The target was cellulose 1,4-beta-cellobiosidase from Acetivibrio thermocellus.

Target sequence: MDVKVQYLCENTQTSTQEIKGKFNIVNTGNRDYSLKDIVLRYYFTKEHNSQLQFICSYTPIGSGNLIPSFGGSGDEHYLQLEFKDVKLPAGGQTGEIQFVIRYADNSFHDQSNDYSFDPTIKAFQDYGKVTLYKNGELVWGTPPG

Starting minibinder sequence: MKEGEKLLYANDNGYIVYEIDEERDTYPVILRDKDGETEITLTARSEEEMLEVLDSLKEVLNR

Structure prediction before any mutation:
């Protein structure tokens, strides 16, 4: 499966109430894929024992095609995006997937230790610290550790 | 639930509500789990998309 993630960081502040950015998933192969076969992970540190909130306000694939969850253990956490059966044609891309992660009590995230955070990336570019999996097998990027 | 929210679905694991954002002409659809650990908002842009979002959030809630 020939896929990649592009990322941009929208909120570049180290200390912030909102982790905010966008993903783009690109099919670099010569075959059509379904997004149902892909799992995306964005890695961050959970610093507070407050409720985690995920928000997607817009994506051209439709937010109803996202199946988001959080995972991890202790302070090592990730956002996980699974998808419904959406065609990703050869050479095609999803377009932007807007994401926000915040705490319900408005506590601040410290993004400085977030594995997937890179405030220098202000426009979409290929980014290996957001990972993709197919059937639990890594197909793009490098997870932490 | 917050004031102005309308219930779409509930089970022993939590509930799913929506709001009407008249200013943006959108429908934020919100999942809240029973343990208060997570909240997920997916914004729908039509009543048809609300049903698709509800289906996705039910899948999350039923794990």
């Amino acid at each position: 499966m020939d896929v990649k993630v592009q990322y941009l960081c929208e909120n570049t502040q180290t200390s912030t109430q909102e982790i905010k950015g966008k993903f783009n998933i690109v099919n670099t192969g010569n075959r059509d894929y379904s997004l149902k076969d892909i799992v995306l992970r964005y890695y961050f540190t959970k610093e507070h024992n407050s409720q985690l909130q995920f928000i997607c306000s817009y994506t051209p694939i439709g937010s109803g095609n996202l199946i988001p969850s959080f995972g991890g253990s202790g302070d090592e956490h990730y956002l996980q995006l699974e998808f419904k059966d959406v065609k990703l044609p050869a050479g095609g891309q999803t377009g932007e997937i807007q994401f926000v992660i915040r705490y319900a009590d408005n506590s601040f995230h410290d993004q400085s230790n977030d594995y997937s955070f890179d405030p220098t990336i202000k426009a979409f570019q290929d980014y290996g610290k957001v990972t993709l999996y197919k059937n639990g097998e890594l197909v793009w990027g490098t997870p932490p550790g | 639930m917050k004031e102005g929210e309308k219930l779409l679905y509930a089970n022993d694991n939590g509930y799913i509500v929506y709001e009407i954002d008249e200013e943006r002409d959108t429908y934020p659809v919100i999942l809240r789990d029973k343990d208060g650990e997570t909240e997920i908002t997916l914004t729908a842009r039509s009543e048809e998309e609300m049903l698709e979002v509800l289906d996705s959030l039910k899948e999350v809630l039923n794990r």

All structures and binding outcomes described here were computed, and none was measured in an experiment.

## Mutant 1: position 40

With valine in place of the binder's Ile40, computed binding went down sharply. This residue, on strand 4, lay against the target's Phe54 and Pro68 both before and after the mutation. Valine is one carbon smaller, so it probably filled that hydrophobic patch less completely. The starting design remained the current lead.

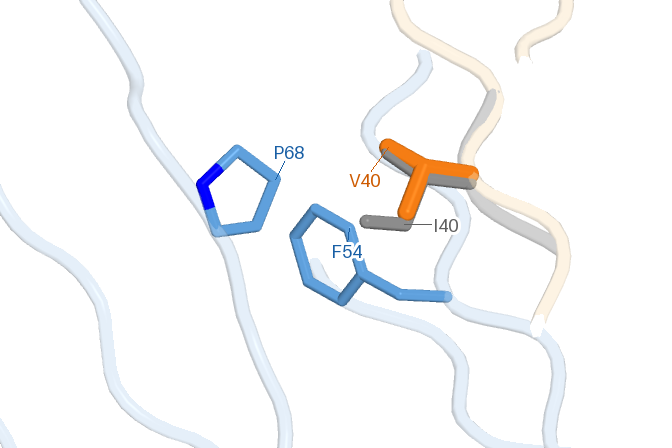
Valine (orange) in place of Ile40 (gray), beside the target's Phe54 and Pro68 (blue). The close-ups each come from a single predicted structure, whose polar contacts are dashed; only those that persist from model to model count as bonds in the text.

## Mutant 2: positions 41 and 43

Serines in place of Thr41 and Thr43, both on strand 4, were predicted to be very harmful. Backbone pairing with the target's Phe54 and Cys56 survived, as did contacts with its Ile55, Ser57 and Ser63. The contacts did not explain the loss, though threonine's branched side chain generally supports a strand better than serine does.

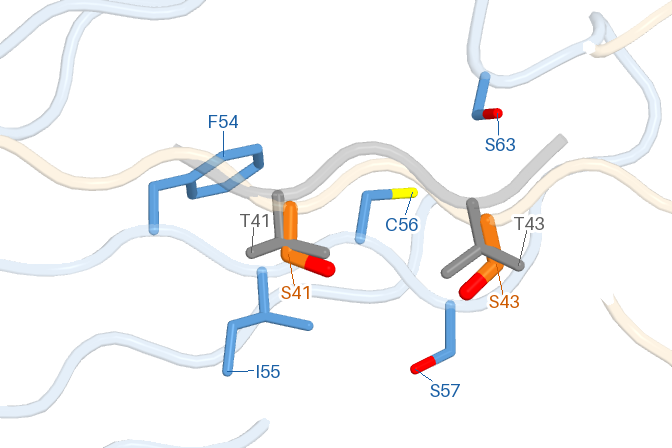
Serines in place of Thr41 and Thr43, along target residues Phe54 to Ser57.

## Mutant 3: positions 49 and 52

The binder's helix received glutamine in place of Glu49 and aspartate in place of Glu52, and the modelled interface deteriorated badly. Glu49 had hydrogen-bonded to the backbone of target Ser63, and the backbone of Glu52 to target Lys84. The mutant could not be placed reliably, so the fate of those bonds was unknown.

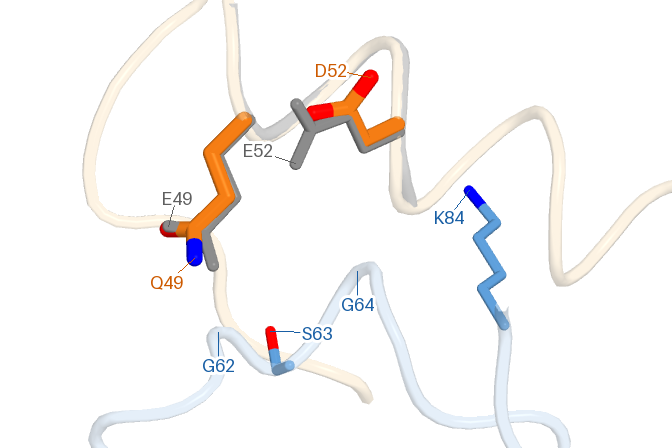
Glutamine in place of Glu49 and aspartate in place of Glu52, overlaid on the earlier pose near target Ser63 and Lys84.

## Mutant 4: positions 37 and 60

Glutamine in place of Glu37, with glutamate in place of Val60, was computed to be strongly unfavorable. Loop residue 37 kept its backbone bond to target Leu52. On the helix, Val60 had rested against target Ile67, which glutamate only grazed, and binder Asp55 lost its salt bridge to target Lys84. A charge may have suited this nonpolar spot poorly, although neither mutation was tested alone.

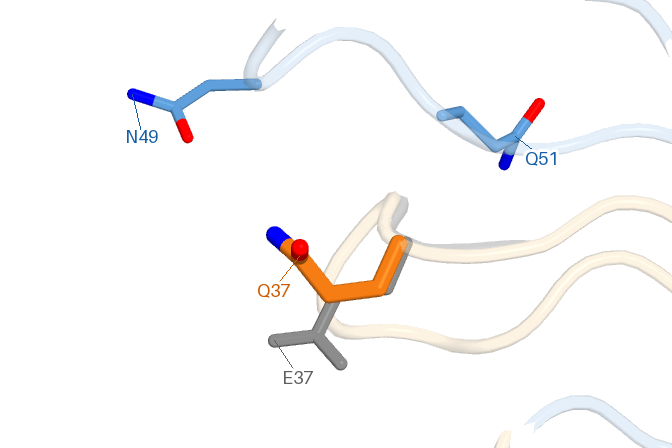
Glutamine in place of Glu37, near target Asn49 and Gln51.

## Mutant 5: position 20

Threonine in place of Ile20 was predicted to be helpful, and this mutant became the current lead. Neither side chain at this strand 2 position made a lasting contact with the target, so the contacts offered no explanation.

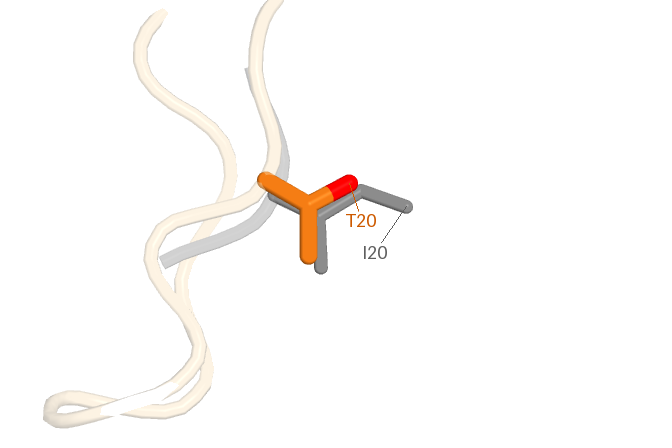
Threonine in place of Ile20, with no target residue near enough to draw.

## Mutant 6: positions 39 and 43

Strand 4 took asparagine in place of Glu39 and serine in place of Thr43, and computed binding went down. Ser43 kept threonine's contacts. Asn39 still paired with target Phe54 but lost the hydrogen bonds to target Gln53 and Leu52. Nearby, binder Thr38 traded target Phe70 for Gln53 and binder Glu37 lost its backbone bond, suggesting that this end of the strand had shifted.

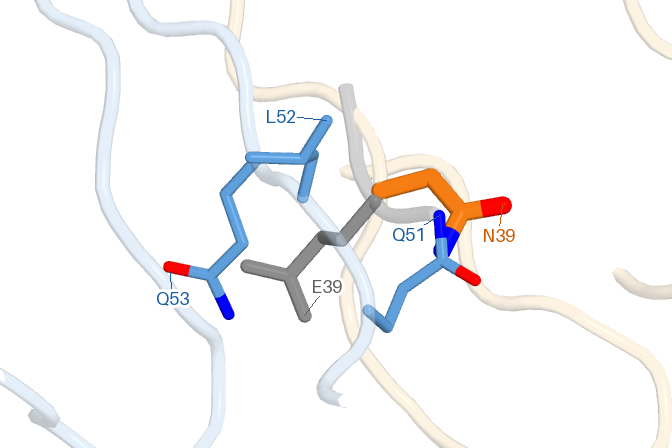
Asparagine in place of Glu39, beside target Gln51, Leu52 and Gln53.

## Mutant 7: positions 38 and 59

With serine in place of Thr38 and phenylalanine in place of Glu59, the modelled interface deteriorated. On strand 4, Ser38 still met target Phe70 and added a backbone bond to target Gln51, which binder Glu39 no longer lay against. On the helix, Phe59 settled onto target Ile67, where glutamate had made only glancing contact. These mostly added contacts did not account for the result.

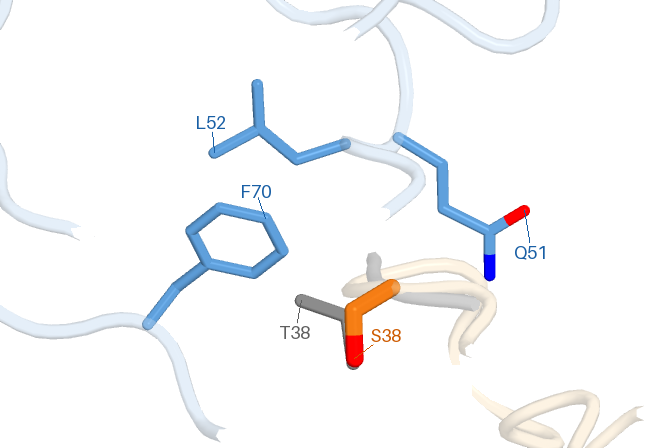
Serine in place of Thr38, near target Gln51, Leu52 and Phe70.

## Mutant 8: positions 10 and 38

Proline in place of Ala10 and isoleucine in place of Thr38 were together computed to be favorable, and both entered the current lead. Position 10, on strand 1, had no stable target contact. Ile38 stayed against target Phe70 and made a backbone bond to target Gln51. A larger nonpolar side chain plausibly suited the aromatic ring, but proline may also have contributed.

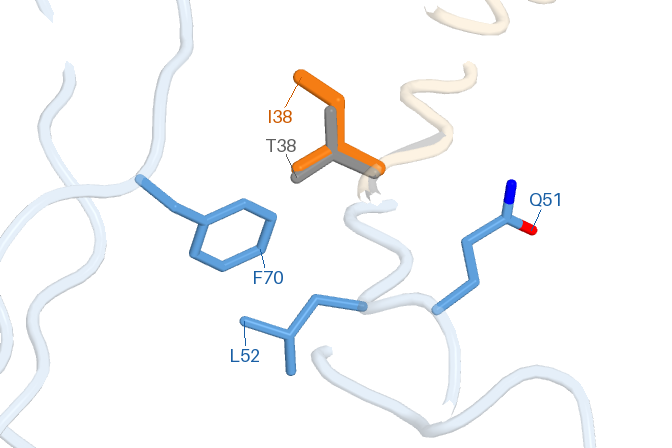
Isoleucine in place of Thr38, near target Gln51, Leu52 and Phe70.

## Mutant 9: position 44

Valine in place of Ala44 sent computed binding steeply down. Either residue, at the end of strand 4, only brushed target Ser63. However, binder Arg45 and Glu49 lost their hydrogen bonds to the target backbone at Ser57 and Ser63, respectively. The extra bulk probably displaced these neighbors.

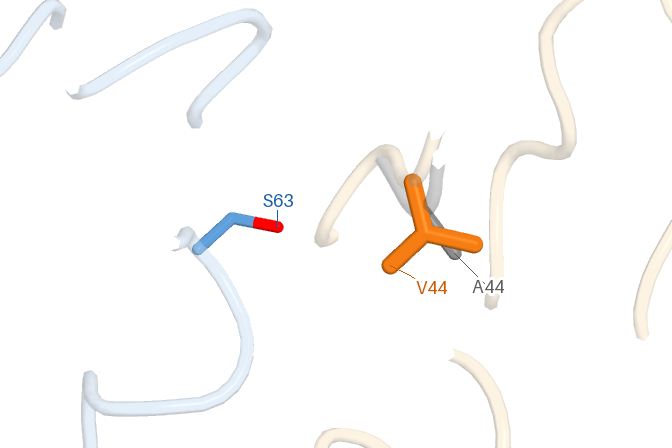
Valine in place of Ala44, beside target Ser63.

## Mutant 10: positions 39 and 42

Phenylalanines in place of Glu39 and Leu42, on strand 4, were predicted to be severely harmful. Glu39 had hydrogen-bonded to target Gln53, while Leu42 had nestled among target Ser63, Leu66 and Pro68. The rings may have crowded the interface, but no trustworthy pose emerged to confirm it.

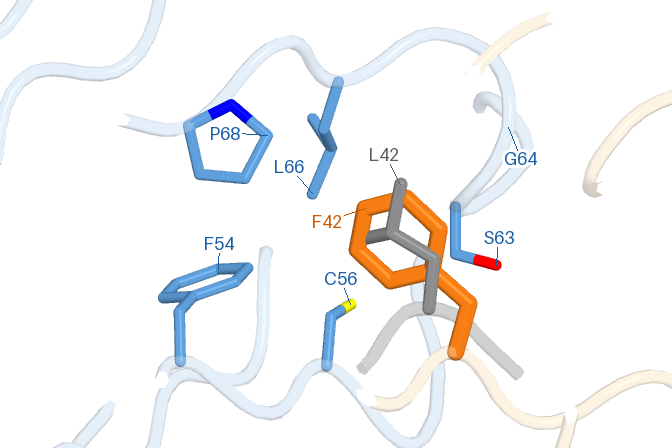
Phenylalanine in place of Leu42, among target Phe54, Ser63, Leu66 and Pro68.

## Mutant 11: positions 43 and 49

This mutant combined serine in place of Thr43 with leucine in place of Glu49, and was computed to be highly unfavorable. Its position on the target was uncertain. Leucine's side chain cannot reproduce glutamate's hydrogen bond to target Ser63, and serine may have loosened the strand opposite target Cys56.

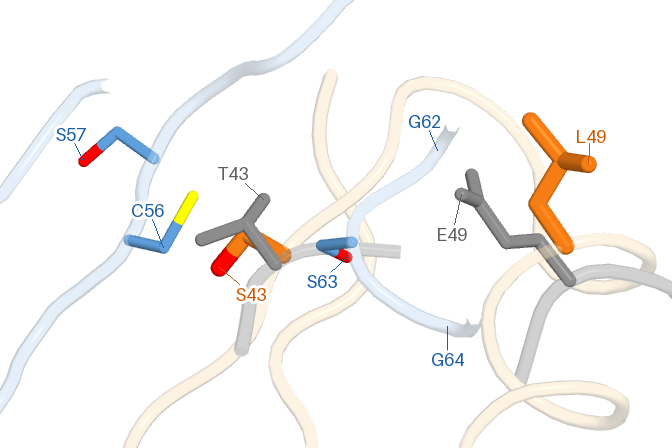
Serine in place of Thr43 and leucine in place of Glu49, overlaid on the earlier pose near target Cys56, Ser57 and Ser63.

## Mutant 12: positions 36 and 43

Given threonine in place of Gly36 and isoleucine in place of Thr43, the modelled interface deteriorated markedly. Ile43 preserved threonine's contacts. Loop residue 36 lost its faint contact with target Gln51, which now met binder Glu37 instead of Glu39. The loop may have needed glycine's flexibility, or isoleucine may have been too large.

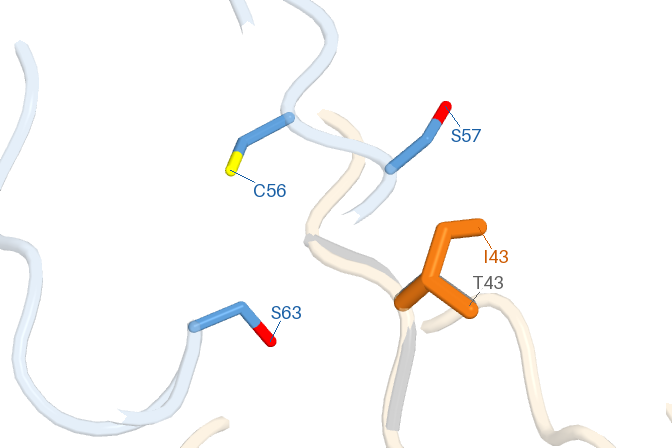
Isoleucine in place of Thr43, beside target Cys56, Ser57 and Ser63.

## Mutant 13: positions 38 and 41

Threonine in place of Ile38 and lysine in place of Thr41 lowered computed binding greatly. Both strand positions kept their partners, including target Phe70 and Ile55, but binder Glu39 lost target Gln51 and binder Leu42 lost target Leu66. Less nonpolar surface at 38 and no branching at 41 were both plausible causes.

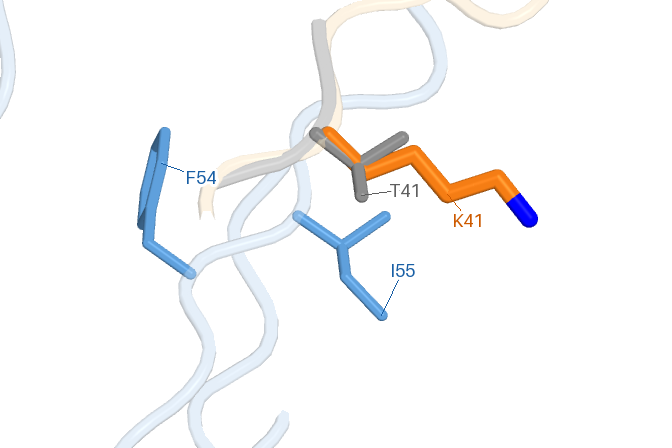
Lysine in place of Thr41, beside target Phe54 and Ile55.

## Mutant 14: positions 39 and 49

Methionine in place of Glu39, paired with tyrosine in place of Glu49, was predicted to do substantial harm. Met39 retained only its backbone pairing with target Phe54, while binder Glu37 and Ile38 let go of target Leu52 and Phe70. This resembled the rearrangement seen with asparagine at 39. On the helix, Tyr49 exchanged the bond to target Ser63 for one to target Gly64.

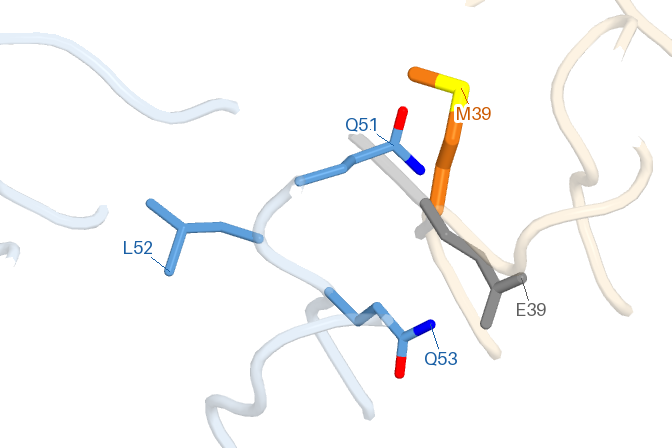
Methionine in place of Glu39, beside target Gln51, Leu52 and Gln53.

## Mutant 15: position 41

Methionine in place of Thr41 was computed to be very unfavorable. Backbone pairing and contact with target Ile55 persisted, but binder Leu42 swapped target Leu66 for Phe54, as it had in the lysine mutant. Serine, lysine and methionine all lack threonine's beta branch, suggesting that its shape helped to hold the strand.

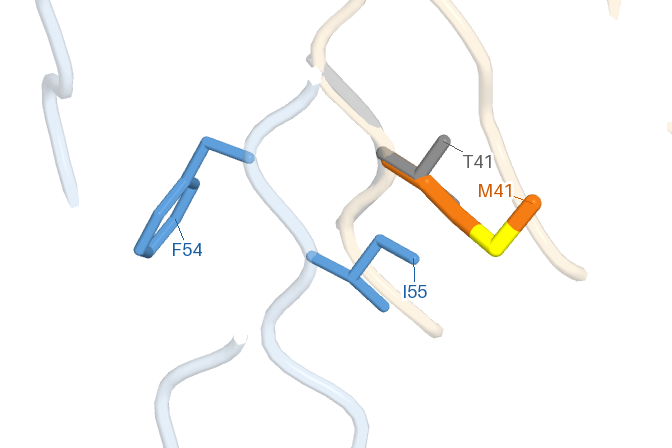
Methionine in place of Thr41, beside target Phe54 and Ile55.

## Mutant 16: positions 38 and 53

With threonine in place of Ile38 and isoleucine in place of Val53, computed binding fell a long way. Residue 38 still touched target Phe70, and helix residue 53 still touched target Gly64, but binder Glu59 came away from target Ile67. Added bulk might have nudged the helix, though the reversal at 38 could also have been responsible.

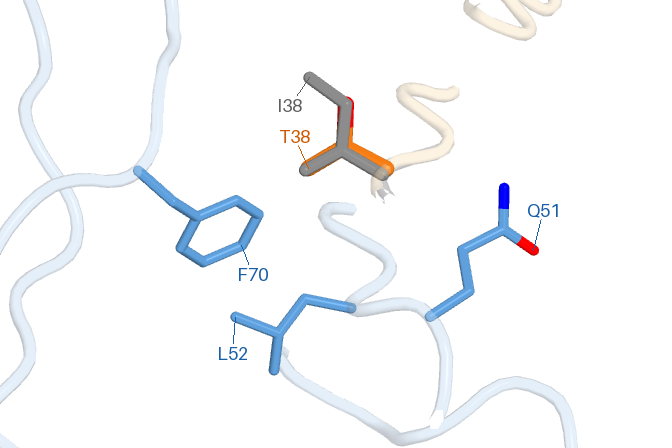
Threonine in place of Ile38, near target Gln51, Leu52 and Phe70.

## Mutant 17: positions 19 and 43

With tyrosine in place of Glu19 and valine in place of Thr43, the modelled interface improved, and both joined the current lead. Position 19, on strand 2, made no persistent target contact. Val43 kept the backbone bonds to target Cys56 and Ser63 and lay against target Ser57. Valine matches threonine's shape, so the hydroxyl appeared dispensable, but the gain could not be assigned to either mutation.

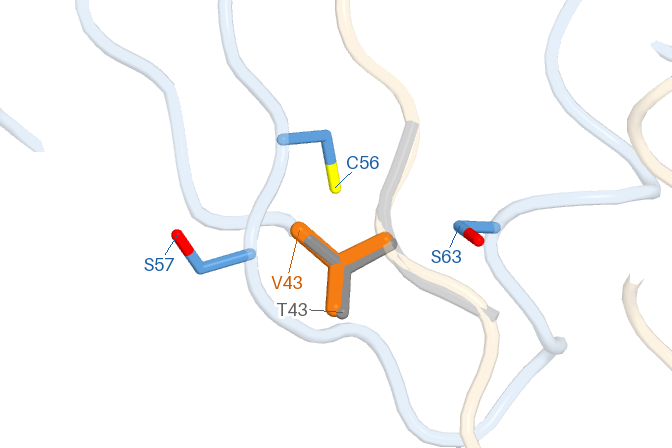
Valine in place of Thr43, beside target Cys56, Ser57 and Ser63.

## Mutant 18: position 39

Asparagine in place of Glu39, this time alone, was predicted to be very harmful. The strand residue lost its contacts with target Gln51, Leu52 and Gln53, and binder Ile38 parted from target Phe70. Since both asparagine and methionine had given up the Gln53 bond, the position probably needed length and polarity together.

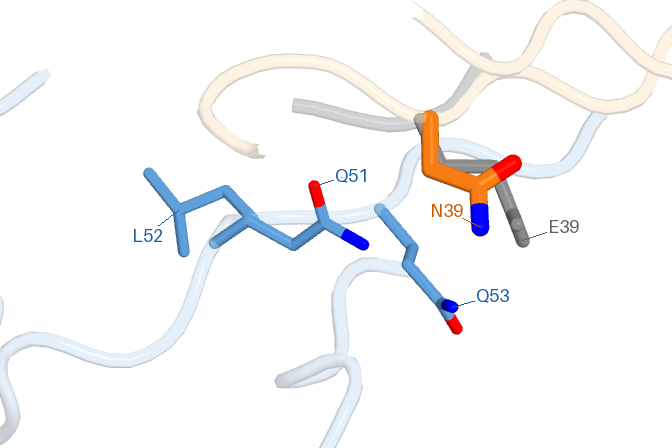
Asparagine in place of Glu39, beside target Gln51, Leu52 and Gln53.

## Mutant 19: positions 52 and 56

The helix took aspartate in place of Glu52 and alanine in place of Ser56, and computed binding dropped heavily. Ser56 had hydrogen-bonded to the target's Lys84 and to its backbone at Gly64 and Leu66, which alanine's side chain cannot do. However, no dependable pose was obtained, and an earlier mutant carrying Asp52 had also lacked one, so either mutation could have been responsible.

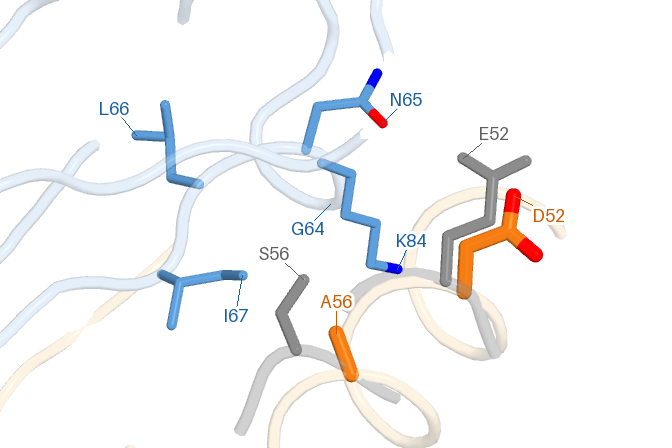
Alanine in place of Ser56 and aspartate in place of Glu52, overlaid on the earlier pose near target Gly64, Leu66 and Lys84.

## The design and the target's preferences

Mutant 17 was the best design, with predicted binding far better than at the start. It carried the mutations to Pro10, Tyr19, Thr20, Ile38 and Val43.

Final sequence: MKEGEKLLYPNDNGYIVYYTDEERDTYPVILRDKDGEIEITLVARSEEEMLEVLDSLKEVLNR

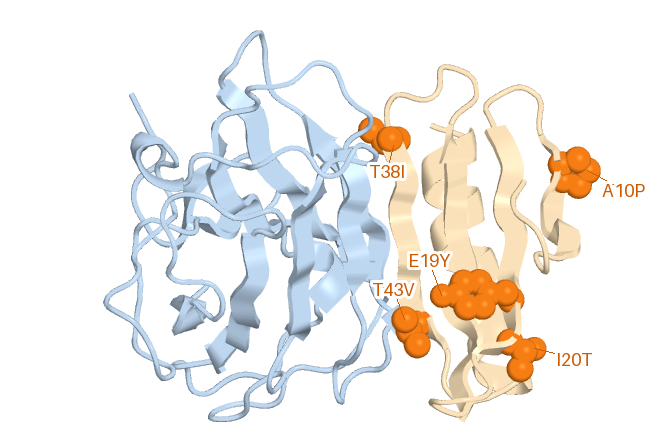
The final complex, with the target pale blue, the binder pale orange and side chains that differ from the start as orange spheres.

The predictions favored a binder whose residues 37 to 43 paired with the target backbone at Leu52, Phe54 and Cys56. On one face, the binder's nonpolar Ile38, Ile40 and Leu42 covered the target's Phe70, Phe54, Pro68 and Leu66. On the other, the preferred residues were a long, polar glutamate at 39, reaching target Gln53, and compact, branched threonine and valine at 41 and 43.

Beyond the strand, the favored design kept Arg45, Glu49 and Ser56 as hydrogen-bonding side chains for the target backbone, Val53 and Val60 against target Gly64 and Ile67, and Arg63 in a salt bridge with target Glu82. None of these was varied alone, so their individual importance remained uncertain. Thr20 showed that a position without target contacts could also improve the prediction.

The predictions argued most clearly against shortening binder residues 39 or 40, putting methionine at 41, or enlarging Ala44. Paired mutations also cast doubt on serine at 43, an aromatic ring at 42, aspartate at 52, a negative charge at 60, and replacing Gly36, Glu49 or Ser56.